Editing a minibinder against a DsrE family protein

The binder covers a surface of a betaproteobacterial DsrE family protein built from a helix with small hydrophobic side chains, a neighbouring polar patch, and nearby loop and strand residues. The binder, 63 residues long, meets it mainly with its first two helices and the loop between them.

Target sequence: MYHLSDGVAQASRAMNNIRNHLTADPTVKIVVVAHGAGLDFLLDGATGSNGQPFAGAIADLANKGVRFAACNNTLQTRNISRDRLAMETAVVPSGVAEVARLQSREQFVYLRP

Starting binder: NAARRRPVSRATARRMLRIGREAEDIADKKAMVEVLREVGVPLFESIRVEDLSDADFDRALAQ

Folding the sequences together gives this model.
Amino acid sequence: MYHLSDGVAQASRAMNNIRNHLTADPTVKIVVVAHGAGLDFLLDGATGSNGQPFAGAIADLANKGVRFAACNNTLQTRNISRDRLAMETAVVPSGVAEVARLQSREQFVYLRP
Amino acid sequence: NAARRRPVSRATARRMLRIGREAEDIADKKAMVEVLREVGVPLFESIRVEDLSDADFDRALAQ
């Protein structure tokens, strides 16, 4: 599981790490959990520091089975409509609780780019 | 037993505490406390969620 809370620079590193992870282990199950500023790369029109859009990478990784989870509490606090999230994104009640749940109930390894 | 939980390691419990401590929203801190209780972290079993503060996380992390 990849924990994203630090904005689009972290998200760019995470997309690279996830691509390499899938190459090394094609059967691995990956969940990306985003809250706070870590949610920004999932929003329509989001770009990395090099100006490249995230939408293509998100769609490609989701097609490869990567799950993207966004914190509903972050959406509420920042007044962000769900319609602004990438289509591939699932909304969870709390991003930090989902990180904890994946570690405690589903035995996901914790990774923070 | 579907309700039975694996014990979390000390390292995992400390990571969960740090994540809860650093969460900006009180709703996320409360949600973390609920998970910590579910996995049996003792310090959160006696704390009322409405009385939760950063000091509660700091005390738990100090052990």
């Amino acid at each position: 599981m990849y924990h994203l809370s630090d904005g689009v620079a972290q998200a760019s590193r995470a997309m690279n790490n996830i691509r390499n992870h899938l190459t090394a282990d094609p059967t691995v199950k990956i969940v990306v959990v985003a809250h706070g500023a870590g949610l920004d790369f999932l929003l329509d029109g989001a770009t990395g520091s090099n100006g490249q859009p995230f939408a293509g990478a998100i769609a490609d990784l989701a097609n490869k089975g990567v799950r993207f989870a966004a914190c509903n509490n972050t959406l509420q606090t920042r007044n962000i409509s769900r319609d602004r999230l990438a289509m591939e994104t699932a909304v969870v009640p709390s991003g930090v609780a989902e990180v904890a749940r994946l570690q405690s109930r589903e035995q996901f390894v914790y990774l923070r780019p | 037993n579907a309700a039975r939980r694996r014990p979390v390691s000390r390292a995992t419990a400390r990571r969960m505490l740090r994540i809860g401590r650093e969460a900006e929203d009180i709703a996320d801190k409360k949600a973390m406390v609920e998970v910590l209780r579910e996995v049996g972290v003792p310090l959160f079993e006696s704390i009322r969620v409405e009385d939760l503060s950063d000091a509660d996380f700091d005390r738990a992390l100090a052990q």

Every structure and binding effect here is computed, not measured. Each design is made from the reference, the best design so far, and compared with it. Edits are always to the binder.

1. I19→V, A23→V and A27→L give a predicted regression from the reference, here the starting binder. I19 in helix 1 rests against target H3, V96 and Y110, loop residue A23 grazes target V96, and A27 in helix 2 lies on target N73. The edited binder cannot be placed reliably. Valine may underfill the site at 19, or the larger side chains at 23 and 27 may crowd the target.

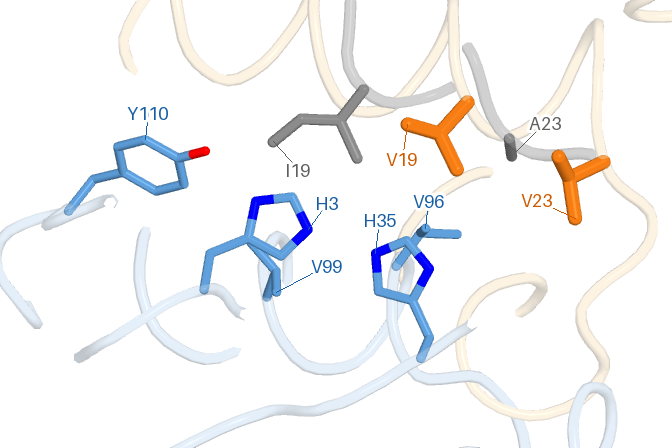
I19→V and A23→V laid onto the earlier pose near target H3, V96 and Y110, with old side chains gray, new ones orange and target residues blue. Only one of the repeated predictions is pictured each time, with dashes for its possible hydrogen bonds; the text goes by what most predictions agree on, which may be fewer bonds.

2. With A27→N, D28→E and M32→I, all in helix 2, the binder is predicted to hold the target far more tightly. E28 keeps the aspartate's hydrogen bonds to target N73 and S94, and adds contact with C71 and hydrogen bonds to the backbone of G95 and V96. The extra methylene plausibly brings the carboxylate within reach of those backbone NH groups. I32 covers target V96 and A100 as methionine does, while N27 only brushes target N73. E28 is the likeliest contributor, though it is not tested alone. This design becomes the reference.

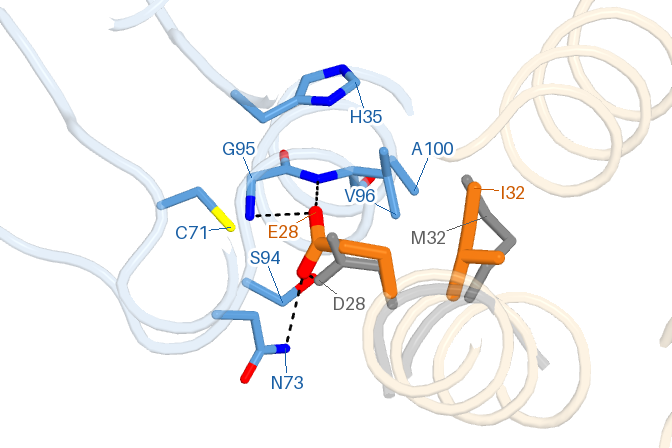
D28→E and M32→I beside target N73, S94, G95, V96 and A100.

3. Making I19→M, E28→I and E38→T would probably compromise binding severely. No dependable pose emerges. Isoleucine cannot make the hydrogen bonds of E28, threonine cannot replace the salt bridge from E38 in helix 2 to target R105, and methionine reshapes the packing at 19. Any of these could contribute.

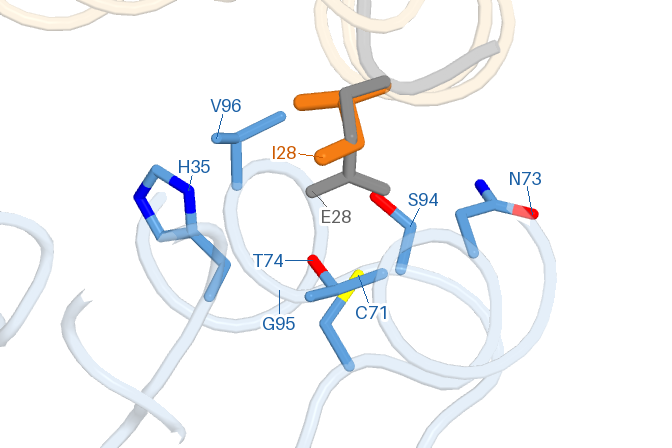
E28→I laid onto the earlier pose, near target N73, S94, G95 and V96.

4. For I19→Q and E38→I, the prediction is a large regression. Glutamine puts a polar amide where I19 meets target H3, V96 and Y110, and isoleucine removes the charge facing target R105. The binder's placement becomes uncertain, perhaps because both edits mismatch the chemistry opposite them.

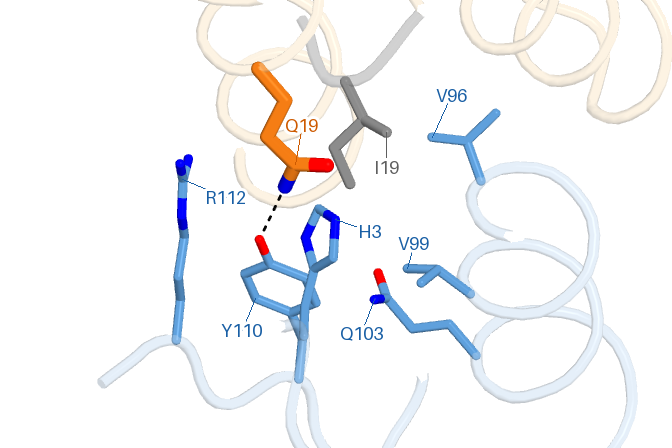
I19→Q near target H3, V96 and Y110.

5. The loop edits A23→S and E24→H yield a much looser predicted binder, with no well-defined position on the target. In the reference, E24 hydrogen-bonds to target H35, T74 and the backbone of G36. A histidine ring is unlikely to reproduce that carboxylate geometry, although serine beside hydrophobic target V96 may also matter.

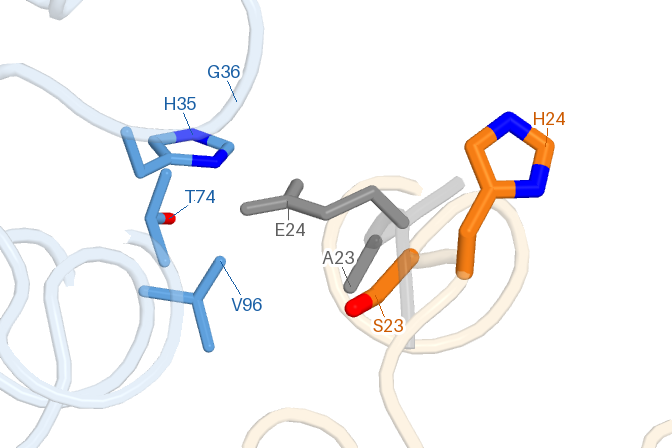
E24→H and A23→S near target H35, G36, T74 and V96.

6. If R15→M, M16→F and A23→G were made, binding would probably suffer greatly. In helix 1, R15 hydrogen-bonds to target Q103 and leans on Y110, while M16 lies against target A100. The edits remove that hydrogen bond, put a rigid ring at 16 and make the loop more flexible. Without a trustworthy model of the complex, the cause stays open.

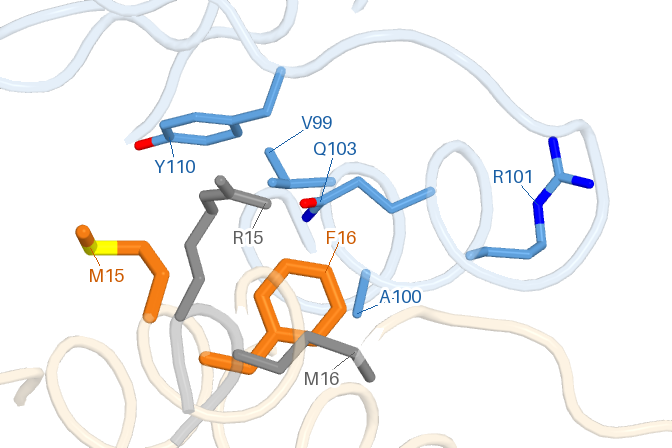
M16→F and R15→M laid onto the earlier pose, near target A100, Q103 and Y110.

7. I19→L and I32→V produce a large predicted step back. Both edits look conservative, yet the binder no longer docks convincingly. Leucine branches differently from isoleucine and may fit poorly among target H3, V96 and Y110, while valine has less reach across target V96 and A100. Hydrophobicity alone does not seem sufficient.

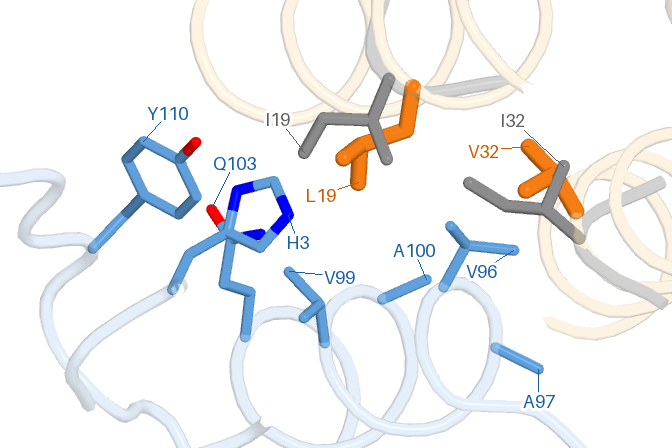
I19→L and I32→V near target H3, V96, A100 and Y110.

8. A binder carrying R15→P and E38→D is expected to bind far more loosely, and its pose is unresolved. Proline gives up the contacts of R15 with target Q103 and Y110, and tends to disrupt helices. Aspartate keeps the charge of E38 but may be too short to reach target R105.

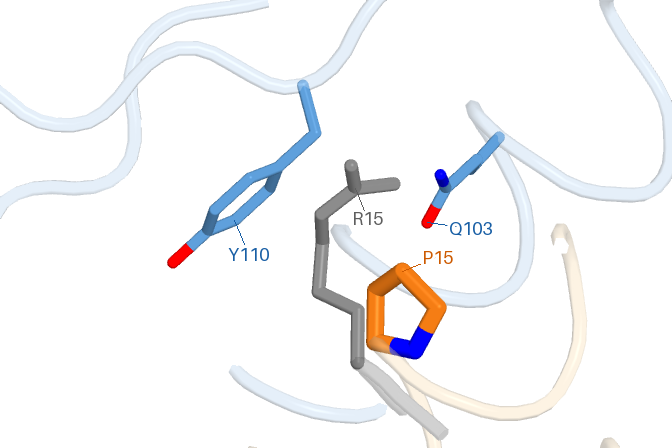
R15→P near target Q103 and Y110.

9. Introducing I32→V and V39→Q would probably weaken binding. V32 still touches target V96 but loses A100, and Q39 hydrogen-bonds to target S104, which V39 only skims. Binder M16 gains target V99, while binder V8 leaves target S104. The new contacts apparently do not repay the lost packing. Because a pose survives here with V32, I19→L looks the stronger suspect in design 7.

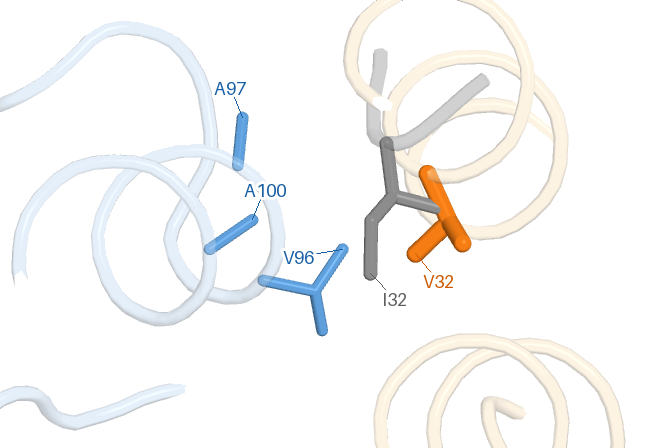
I32→V beside target V96, A97 and A100.

10. D25→T and E28→R bring a steep predicted decline. Loop residue D25 hydrogen-bonds to target T77, which the shorter threonine may not reach. Arginine puts a long, positive hydrogen-bond donor where E28 accepts bonds from the target backbone at G95 and V96. That mismatch could explain why no credible complex is found.

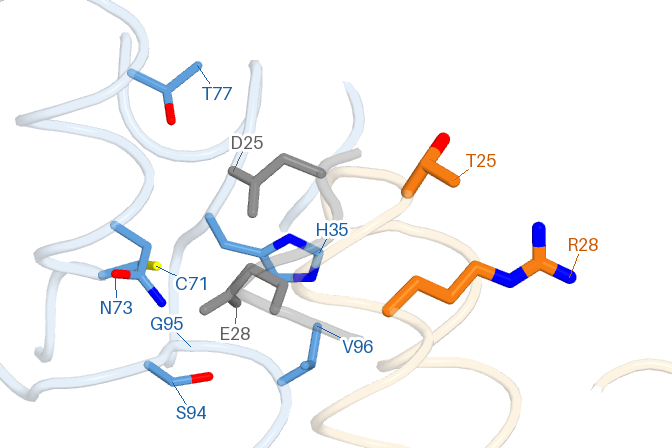
E28→R and D25→T laid onto the earlier pose, near target N73, T77, S94 and V96.

11. With M16→F and E38→Y, the modelled binder is much weaker than the reference and has no settled placement. Rings replace the flexible methionine on target A100 and the glutamate paired with target R105. Phenylalanine at 16 has now accompanied two large losses, but always with other edits, so its own effect is unknown.

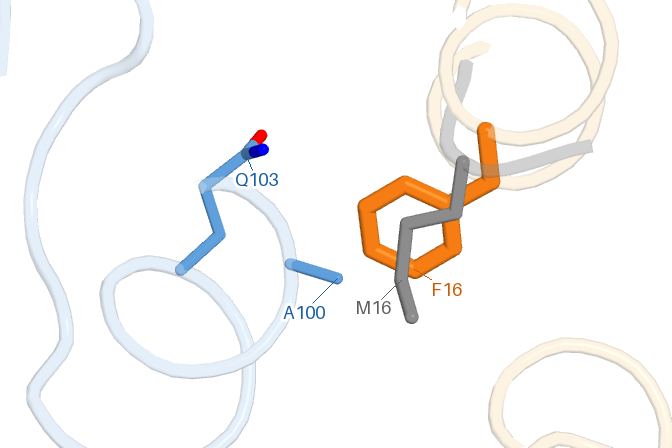
M16→F near target A100 and Q103.

12. Were R15→Q, E24→N and E28→Y made, binding would probably be badly impaired. The pose is again in doubt. Both glutamates lose their charge: asparagine has less reach toward target H35 and T74, and tyrosine is probably too bulky for the site by target N73 and S94. Glutamine also offers target Y110 less surface than R15 does.

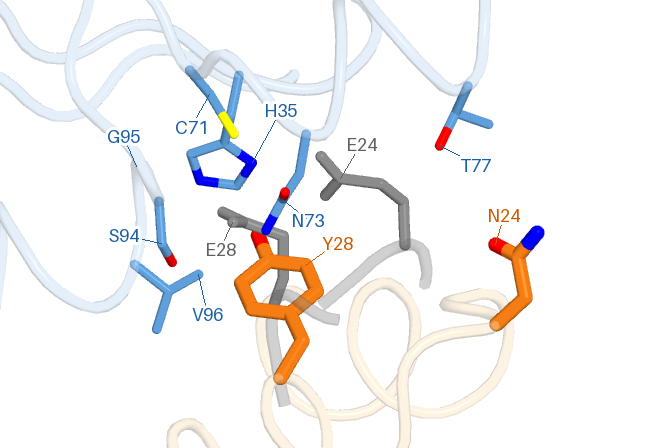
E28→Y and E24→N near target H35, N73, S94 and V96.

13. R15→W and I32→M give a predicted improvement. W15 gives up the hydrogen bond to target Q103 but spreads across target V99, A100, Q103 and Y110, suggesting that a broad ring suits this surface. M32, the starting residue restored, keeps contact with target V96 and A100. Binder D25 settles against target T77, while binder V8 and V35 lose target S104 and A100, respectively. Both edits are carried into the new reference, and their shares cannot be separated.

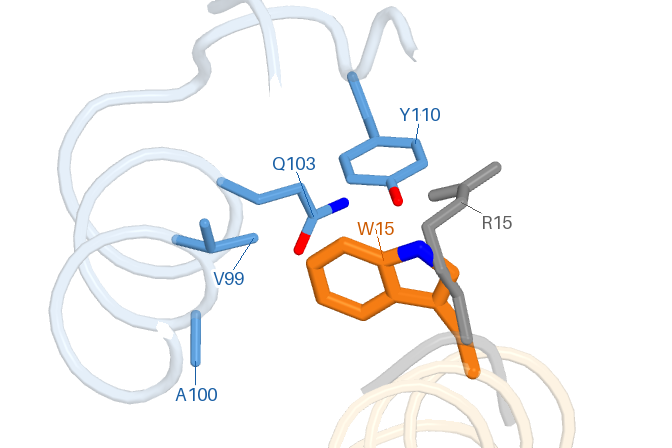
R15→W beside target V99, A100, Q103 and Y110.

14. The binder with T12→S, I19→E and E38→Q is predicted to be far looser, and cannot be positioned with any certainty. In this reference, T12 in helix 1 hardly reaches target Q103, and E38 is only just in touch with target R105. Suspicion therefore falls on I19→E, which would bury a charge against target V96 and Y110.

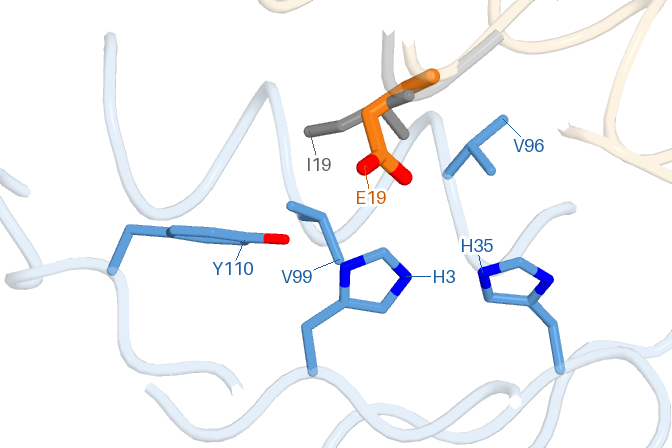
I19→E laid onto the earlier pose, near target H3, V96 and Y110.

15. Making M16→W and D56→S would probably improve binding. M16 by now only skirts target A100 and S104, whereas W16 lies against both and hydrogen-bonds to target Q103, presumably through the indole NH that phenylalanine lacks. Binder W15 loses target V99, A100 and Q103 but keeps Y110. Position 56, in helix 3, has no lasting target contact before or after, so W16 is the more plausible cause, though not isolated. This design becomes the reference.

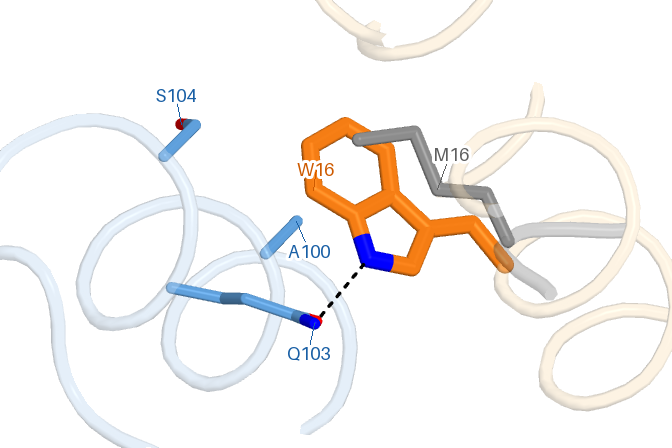
M16→W beside target A100, Q103 and S104.

16. For I19→V and E28→P, the computed result is a large regression with no reliable pose. Valine shortens the side chain facing target H3, V96 and Y110. Proline erases the side-chain hydrogen bonds of E28 to target N73, S94, G95 and V96, and may distort helix 2.

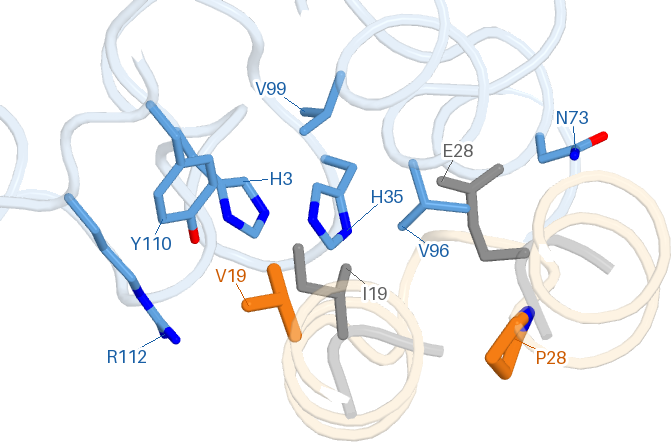
E28→P and I19→V laid onto the earlier pose, near target H3, N73, V96 and Y110.

Design 15 is the best overall, with a confidently modelled interface and predicted binding far better than at the start. It carries R15→W, M16→W, A27→N, D28→E and D56→S.

Final binder: NAARRRPVSRATARWWLRIGREAEDINEKKAMVEVLREVGVPLFESIRVEDLSDASFDRALAQ

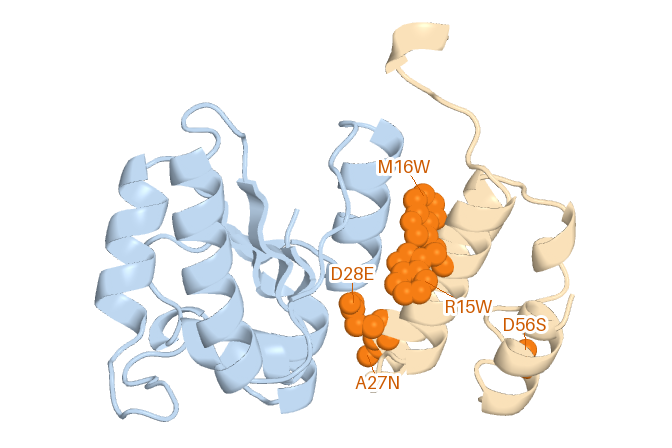
The final complex, with the target pale blue, the binder pale orange and side chains that differ from the start as orange spheres.

The predictions favor a polar anchor beside well-fitted hydrophobic packing. The anchor is glutamate at binder position 28, hydrogen-bonding to target N73, S94 and the backbone of G95 and V96, with binder D25 bonding to target T77 nearby. For packing, they favor isoleucine at 19 against target H3, V96 and Y110, and methionine or isoleucine at 32 across target V96 and A100. They also favor tryptophans at 15 and 16, the first on target Y110 and the second on target A100 and S104, with a hydrogen bond to Q103.

The predictions argue against replacing binder I19, even conservatively, giving up E24 or E28, shrinking position 32 to valine, or putting proline in the interface helices. Every design that edits E38 also fares worse, yet its salt bridge is absent from the final interface, so its importance is unclear. All these edits come in combinations, which makes the guidance firmer for sets of residues than for any single one.